# Minibinder variants against aspartyl-tRNA amidotransferase subunit B

The target was aspartyl-tRNA amidotransferase subunit B from Bacillales, possibly a single domain of it.

Target sequence: MMKDTIQKDLVQAMRDKDKLKKGVLTLVKAGLTNAEKEKRAELTDAEELAVLQKELKQTRQSVSEAEKVGREDIVELEKQKIAILESYLPQMMTETEIRQLLADNGVVSGTNMGVAMKTIKPLVDGKADNALVAKIVKETIA

Starting binder sequence: GLSAAEKIEILMDEEVEVNEQLAKAANKTEGKIRAKYAGDPKKQDDELAKFQVFVREQRDKIQAAFDDLAEGIIDEIFPGQ

Predicted starting complex, target first:
Amino acid sequence: MMKDTIQKDLVQAMRDKDKLKKGVLTLVKAGLTNAEKEKRAELTDAEELAVLQKELKQTRQSVSEAEKVGREDIVELEKQKIAILESYLPQMMTETEIRQLLADNGVVSGTNMGVAMKTIKPLVDGKADNALVAKIVKETIA
Amino acid sequence: GLSAAEKIEILMDEEVEVNEQLAKAANKTEGKIRAKYAGDPKKQDDELAKFQVFVREQRDKIQAAFDDLAEGIIDEIFPGQ
């Protein structure tokens, strides 16, 4: 669960006196806790991800506004916060990893598109960009 | 009688709770902004961006206050290494 990782890393950031990371993780934990309270149950992985993505969106909007008004000090700080937030995103499969997975599961040139997608989709679900998977499957079966 | 570790845990939980309340209030205000400018997506985005800068500033003030409270206690638990 992302919540447990965030808690562990928050304690470590306090120990390290890393005020930037501590601040970012405090906000993520507050968002997760608020979402749990509204749901009155533990969050799913998808719901935890949604909390993180909302914080990313808000921080990216802060970068954009600071750029418009020429506040490069804020821009730099907010970009560092974005890097921290992005480090908690699920690691998505690379193009190379998707190609290897297809090869390992018998998807080759001439494979039917429906068969290829049925084969690969359960294996990449939640781990890969769907558009990238479709692109690589099309390239592979051609 | 609270230990230094217990004091830090209490402060951490309180900071999280204050930020929960800020996030909840910010979400309500975002909803009002979205409703007010529902017919003008560009204006809506601009107003949301300005509001996010304001929320960021409030978050920074909250953190600074809690960091000041925790500073001496953190040094007791995690001596300089």
């Amino acid at each position: 669960m992302m919540k447990d990782t965030i808690q562990k890393d928050l304690v470590q950031a306090m120990r390290d006196k890393d005020k930037l990371k501590k601040g970012v993780l405090t906000l993520v934990k507050a968002g997760l806790t608020n979402a749990e309270k509204e749901k009155r149950a533990e969050l799913t992985d998808a719901e935890e991800l949604a909390v993180l993505q909302k914080e990313l969106k808000q921080t990216r909007q802060s970068v954009s506004e600071a750029e418009k008004v020429g506040r490069e000090d804020i821009v730099e700080l907010e970009k560092q916060k974005i890097a921290i937030l992005e480090s908690y995103l699920p690691q998505m499969m690379t193009e190379t990893e998707i190609r290897q997975l297809l090869a390992d599961n018998g998807v080759v040139s001439g494979t039917n598109m429906g068969v290829a997608m049925k084969t690969i989709k359960p294996l990449v679900d939640g781990k890969a960009d769907n558009a990238l998977v479709a692109k690589i499957v099309k390239e592979t079966i051609a | 009688g609270l230990s230094a570790a217990e004091k830090i845990e209490i402060l951490m939980d309180e900071e999280v709770e204050v930020n929960e309340q800020l996030a909840k209030a910010a979400n309500k205000t975002e909803g009002k902004i979205r409703a007010k400018y529902a017919g003008d997506p560009k204006k809506q985005d601009d107003e949301l961006a300005k509001f996010q800068v304001f929320v960021r500033e409030q978050r920074d003030k909250i953190q600074a206050a809690f960091d000041d409270l925790a500073e001496g206690i953190i040094d007791e638990i995690f001596p300089g290494q």

All structures and effects of sequence changes were inferred from computer predictions, not measured.

1. The first mutant changed asparagine 27 to tyrosine in the binder's helix 1, and valine 53 to asparagine and glutamine 63 to aspartate in helix 2, for a large predicted loss. In the starting design, only Gln63 among these made a steady contact, a hydrogen bond to the backbone of target Lys19. The mutant could not be placed reliably on the target, so no single edit could be blamed. The starting design remained the template.

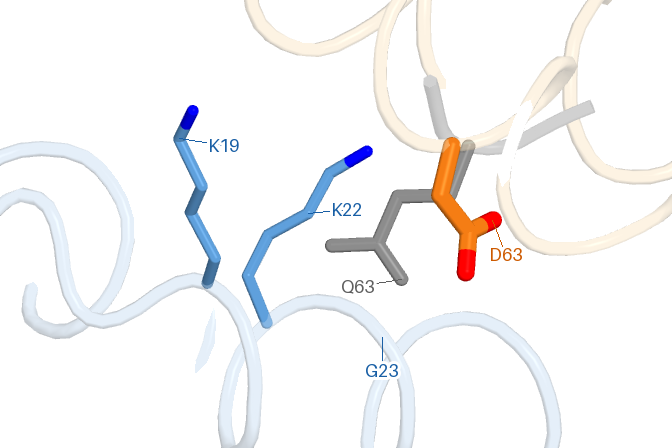
Glutamine 63 to aspartate, with the old side chain gray, the new one orange, and target Lys19, Lys22 and Gly23 blue. The close-ups each come from a single predicted structure, whose polar contacts are dashed; the discussion ignores those that don't recur across predictions.

2. Changing glutamate 20 to isoleucine in helix 1 gave a large predicted gain. Glu20 had rested against target Ala30 and Thr33 and formed a salt bridge with Lys37. Ile20 kept that packing and extended it to Asn34, while binder Glu17 took over the bridge. Binder Val16 also reached target Thr33, and binder Val53 met target Val69. A nonpolar side chain probably suited the surface around Ala30 better than a carboxylate, which is costly to shield from water. This mutant became the template.

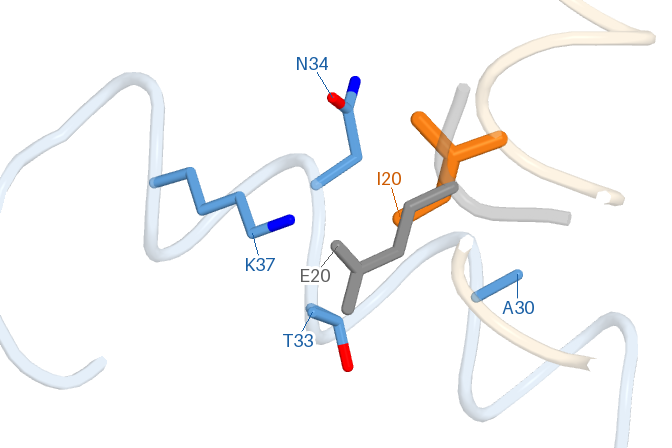
Glutamate 20 to isoleucine, with target Ala30, Thr33, Asn34 and Lys37.

3. With isoleucine 8 changed to leucine in helix 1, the binder was predicted to bind more tightly. Both isomers lay against target Met14, so the contacts did not explain the gain, although leucine's different branching may have fitted the methionine better. Leu8 was carried forward.

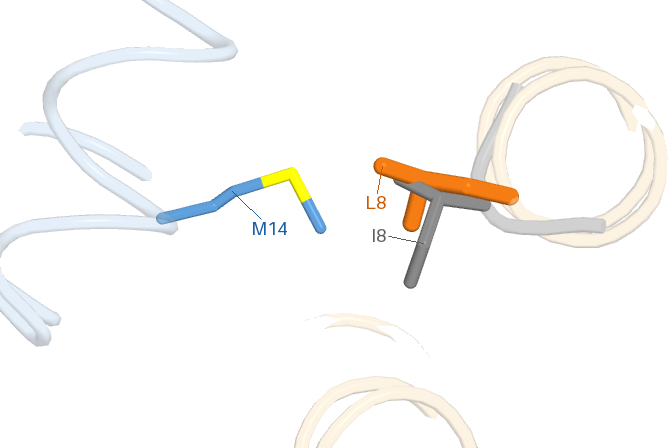
Isoleucine 8 to leucine, beside target Met14.

4. Methionine 12 to leucine and asparagine 19 to tyrosine in helix 1, with glutamine 52 to arginine in helix 2, left predicted binding about the same. Leu12 kept target Leu10 and Met14 but lost Val11. Tyr19 retained target Leu27 and added Thr26, and Arg52 formed a salt bridge with target Glu65, which Gln52 had only grazed. Binder Asp75 lost its bridge to target Lys17. Gains and losses may have cancelled, and none of the edits was kept.

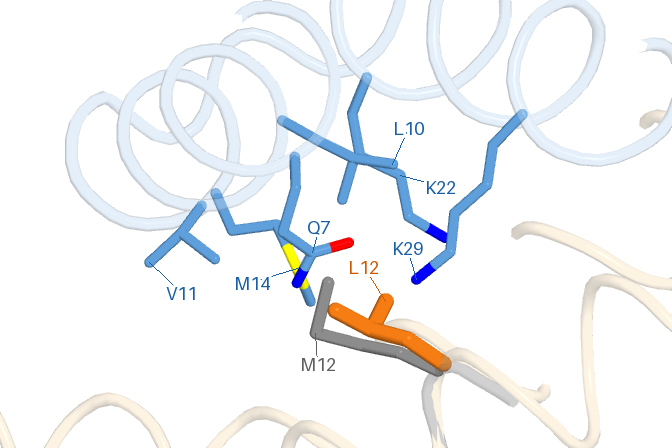
Methionine 12 to leucine, with target residues including Leu10, Val11 and Met14.

5. Glutamate 17 to glutamine in helix 1 was predicted to be harmless. The neutral amide gave up the salt bridge with target Lys37 and only brushed Thr33, and the bridge from binder Asp75 to target Lys17 also disappeared. Neither pairing seemed essential. The template was unchanged.

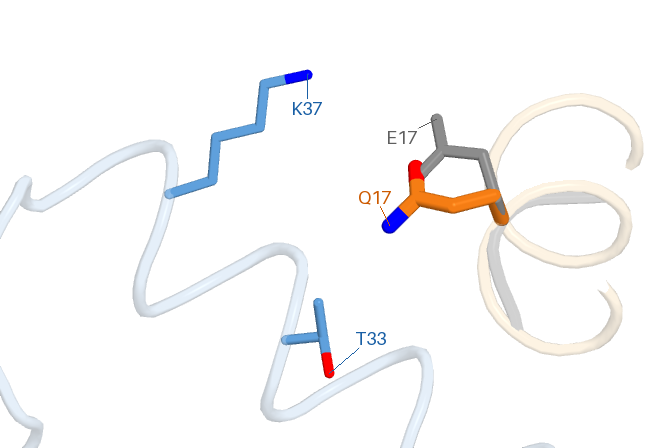
Glutamate 17 to glutamine, with target Thr33 and Lys37.

6. The mutant changing asparagine 19 to arginine in helix 1 was predicted to bind more weakly. Asn19 had sat against target Leu27, whereas Arg19 lay on Thr26. Binder Arg59 also lost Leu27, binder Leu8 lost target Met14, and binder Arg56 lost its salt bridge to target Glu78. A long, charged side chain may have fitted poorly beside the nonpolar leucine and unsettled the wider interface. The template kept Asn19.

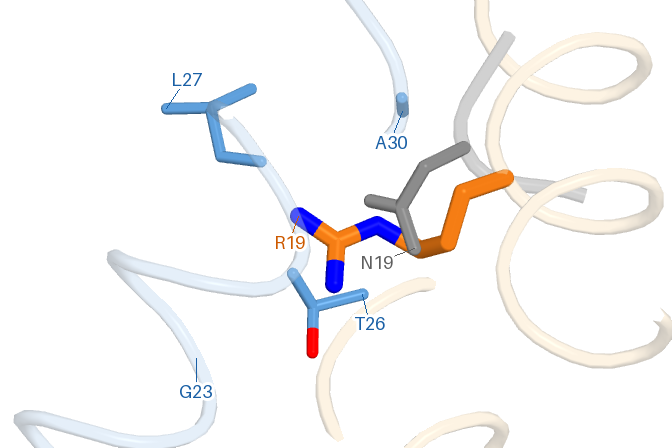
Asparagine 19 to arginine, with target Gly23, Thr26, Leu27 and Ala30.

7. Isoleucine 20 to leucine in helix 1 was expected to leave affinity much as it was. Leu20 still covered target Ala30 and Asn34, though no longer Thr33. This suggested that nonpolar character mattered more here than exact branching. Ile20 stayed in the template.

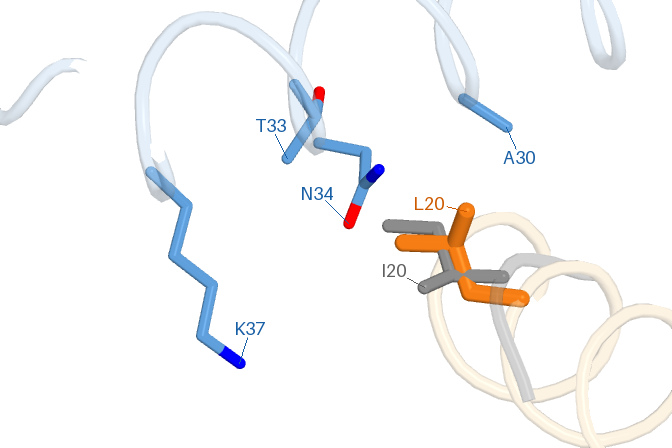
Isoleucine 20 to leucine, with target Ala30, Thr33, Asn34 and Lys37.

8. Changing glutamine 63 to serine in helix 2 brought neither a predicted gain nor a loss. In the template, Gln63 hydrogen-bonded to the backbone of target Lys19 and leaned on Lys22. The shorter serine hydrogen-bonded to Lys22 instead, so one polar attachment apparently replaced another. The edit was not retained.

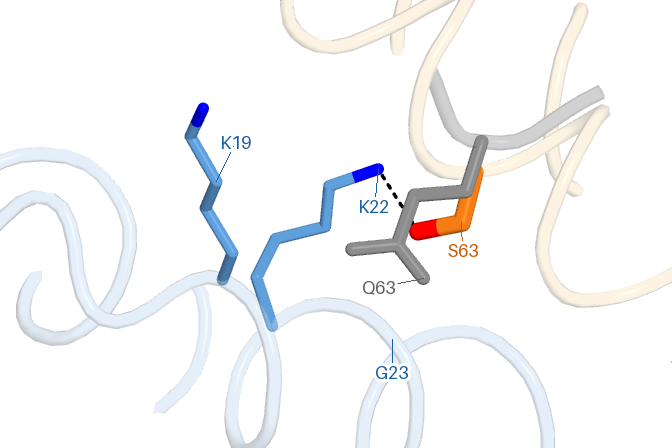
Glutamine 63 to serine, with target Lys19, Lys22 and Gly23.

9. Glutamine 63 to phenylalanine made the binder about as likely to bind as the template, by the model. The ring gave up glutamine's contacts and settled against target Gly23, Thr26 and Leu27. Nonpolar packing may have made up for the missing hydrogen bond. The template kept Gln63.

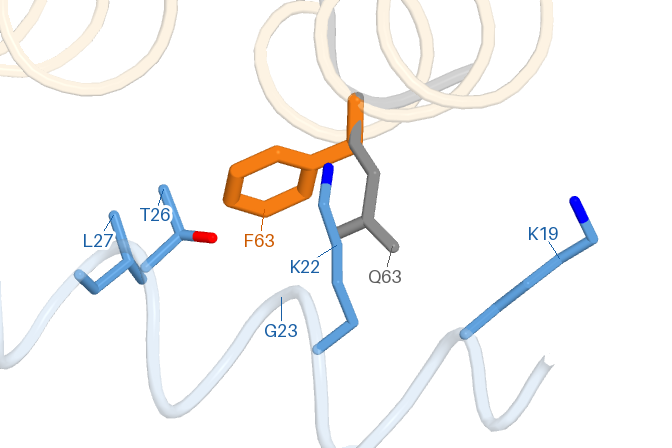
Glutamine 63 to phenylalanine, with target Lys19, Lys22, Gly23, Thr26 and Leu27.

10. Asparagine 19 to histidine in helix 1, with glutamine 52 to histidine and arginine 59 to glutamine in helix 2, was expected to enhance affinity. His19 and Gln59 both touched target Leu27, as their predecessors had. His52 packed against target Glu65 and hydrogen-bonded to it, where Gln52 had hardly reached. Binder Arg56 also no longer sat near the like charge of target Lys81. A firmer hold on Glu65 or less charge beside Leu27 could have helped, but no edit was tested alone. All three entered the template.

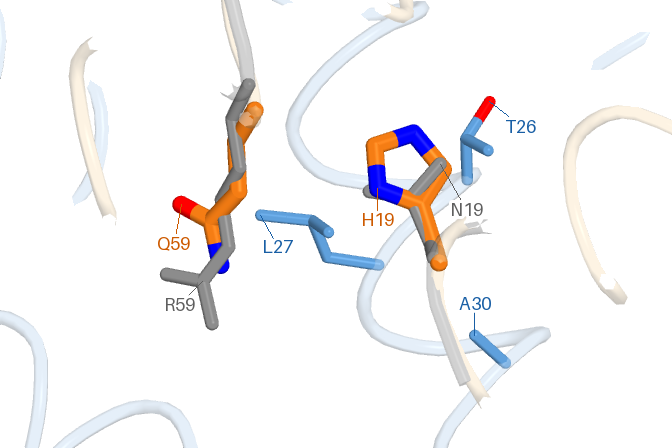
Asparagine 19 to histidine and arginine 59 to glutamine, with target Thr26, Leu27 and Ala30.

11. Glutamine 63 to threonine in helix 2 was predicted to be neutral. Thr63 rested on target Gly23 in place of Lys19 and Lys22. Among other shifts, binder Val53 lost target Val69 and binder Arg56 lost its hydrogen bond to target Ser62, while binder Glu57 gained target Ile74. The interface seemed able to absorb this rearrangement, and the template stood.

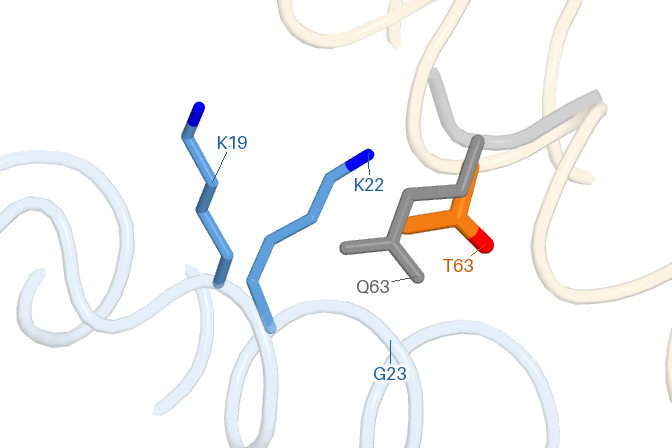
Glutamine 63 to threonine, with target Lys19, Lys22 and Gly23.

12. Changing glutamate 57 to aspartate in helix 2 made little difference to predicted binding. Both acids formed a salt bridge with target Arg71, so the shorter side chain evidently still had enough reach. Glu57 was retained.

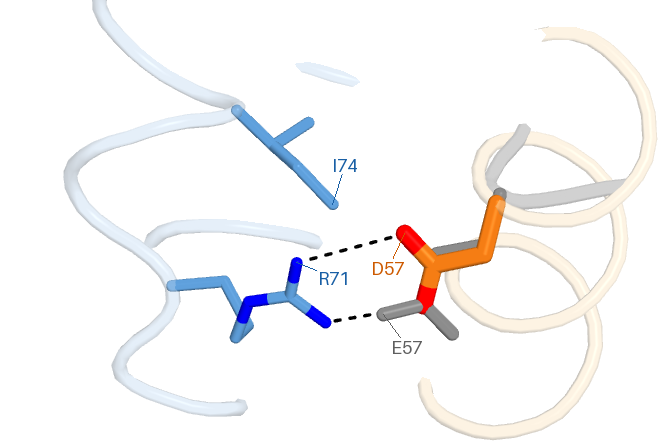
Glutamate 57 to aspartate, with target Arg71 and Ile74.

13. Glutamate 17 to lysine, a charge reversal in helix 1, was predicted to be harmless. The salt bridge with target Lys37 vanished, and the new lysine found no lasting partner. As with glutamine at this position, the bridge appeared dispensable, perhaps because water competes well for exposed charges. The edit was not carried forward.

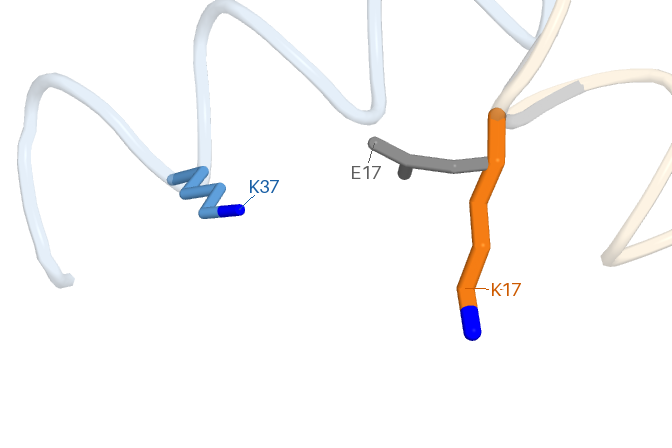
Glutamate 17 to lysine, with target Lys37.

14. With arginine 56 changed to tyrosine in helix 2, the mutant was predicted to bind about as tightly as the template. Arg56 had formed salt bridges with target Glu55 and Glu78 and hydrogen bonds with Thr59 and Ser62. Tyr56 lost this network but lay against target Ile74 and Glu78. Burial of the ring may have compensated for the polar bonds. Arg56 stayed.

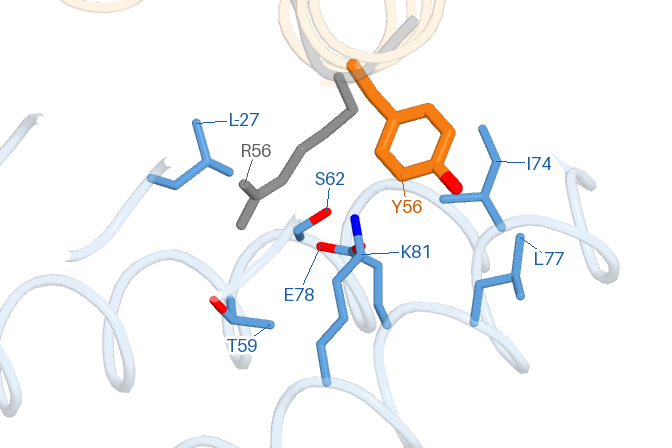
Arginine 56 to tyrosine, with target residues including Thr59, Ser62, Ile74 and Glu78.

15. Aspartate 75 to asparagine, late in helix 2, had no clear effect on expected affinity. The salt bridge to target Lys17 became a hydrogen bond, suggesting that a negative charge was unnecessary there. The template kept Asp75.

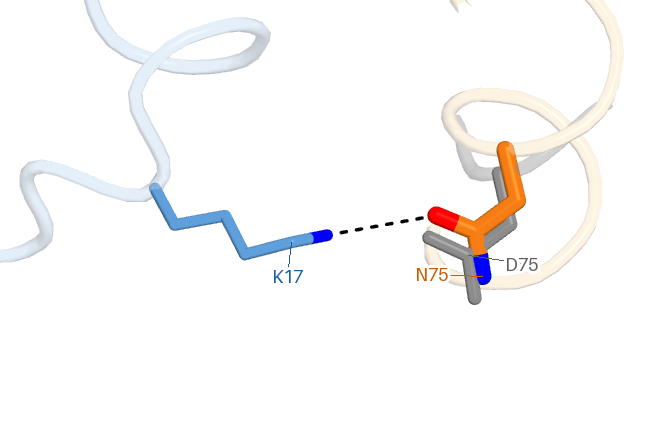
Aspartate 75 to asparagine, beside target Lys17.

16. Changing aspartate 46 to serine in helix 2 left the binder no more or less likely to bind, by the model. Asp46 had formed a salt bridge with target Lys68, while the small, neutral serine made no consistent contact. This pairing probably contributed little, and the template was unchanged.

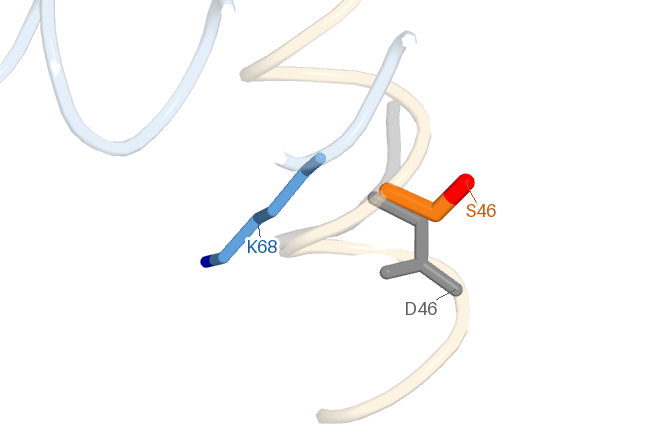
Aspartate 46 to serine, with target Lys68.

17. Arginine 56 to lysine, glutamine 59 to tryptophan and aspartate 67 to glutamate, all in helix 2, were together predicted to be very harmful. Lys56 kept the bridge to target Glu78 but lost Glu55, Thr59 and Ser62, and approached the like charge of Lys81. The bulky Trp59 spread over target Thr26 and Leu27. Glu67 touched target Lys19 instead of bridging to Lys22, and binder Gln63 lost both of those lysines. Crowding may have displaced this stretch of helix, though no single edit could be blamed. None was kept.

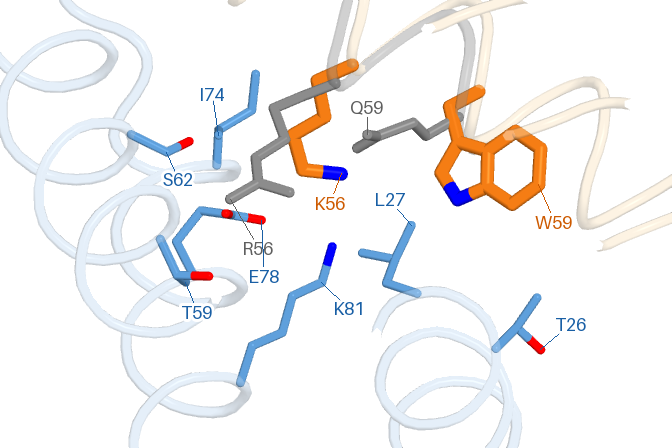
Arginine 56 to lysine and glutamine 59 to tryptophan, with target residues including Thr26, Leu27, Glu78 and Lys81.

18. Lysine 50 to threonine in helix 2 was neutral for predicted affinity. Either side chain only skimmed target Val69, so there was probably little interaction to lose. Lys50 remained in the template.

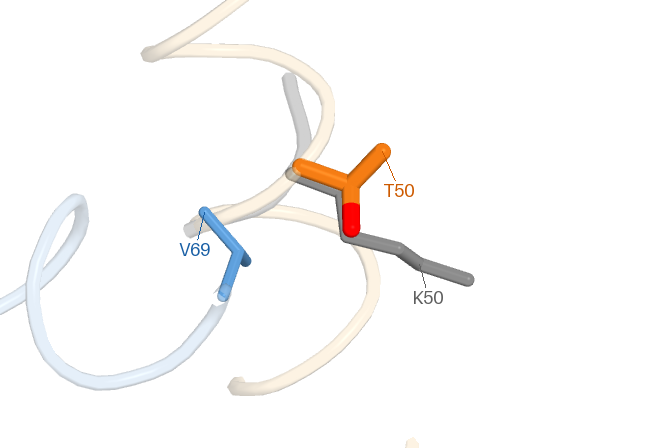
Lysine 50 to threonine, with target Val69.

19. Aspartate 45 to arginine in helix 2 was expected neither to enhance nor to reduce affinity. Asp45 had made only glancing contact with target Lys68, and Arg45 put a positive charge near it. Water may have screened the repulsion. The edit was not adopted.

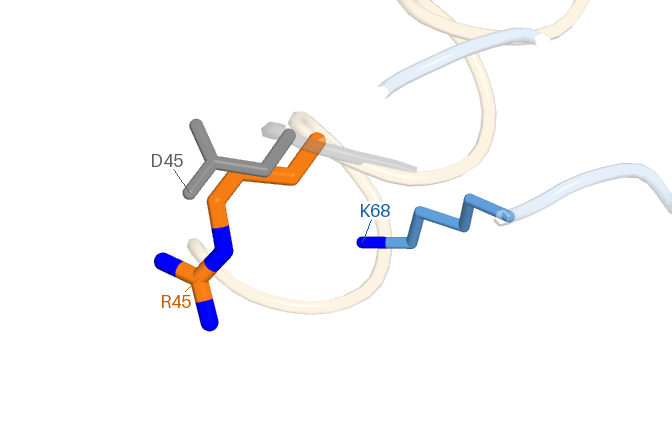
Aspartate 45 to arginine, with target Lys68.

The best design overall was mutant 10, a large predicted gain over the start with a confidently modelled interface. It combined isoleucine 8 to leucine, asparagine 19 to histidine, glutamate 20 to isoleucine, glutamine 52 to histidine and arginine 59 to glutamine.

Final binder sequence: GLSAAEKLEILMDEEVEVHIQLAKAANKTEGKIRAKYAGDPKKQDDELAKFHVFVREQQDKIQAAFDDLAEGIIDEIFPGQ

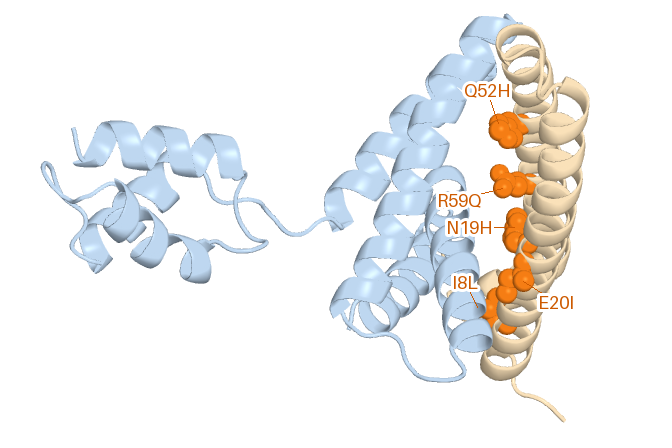
The final complex, with the target pale blue, the binder pale orange, and side chains that differ from the start as orange spheres.

Against this target, the predictions most clearly favored nonpolar packing along binder helix 1. Position 20 did best with isoleucine or leucine over target Ala30 and Asn34, and position 8 preferred leucine to isoleucine against target Met14. Binder Met12, Ile74 and Phe78 also covered the patch around target Val11 and Met14, while binder Val16 lay on target Ala30, although none of these was tested alone. His19 and Gln59 beside target Leu27, with His52 hydrogen-bonding to target Glu65, were favored as a set.

Several polar positions were more forgiving. Salt bridges from binder positions 17, 46 and 75 could each be removed at little predicted cost. Position 56 accepted arginine or tyrosine, position 57 either acid, and position 63 glutamine, serine, threonine or phenylalanine.

The predictions argued against glutamate at binder position 20 and arginine at 19. They also strongly disfavored Tyr27 with Asn53 and Asp63, and Lys56 with Trp59 and Glu67, without showing which members were responsible. Overall, they favored a binder that met target Met14 and Ala30 with aliphatic side chains and placed uncharged ones beside Leu27.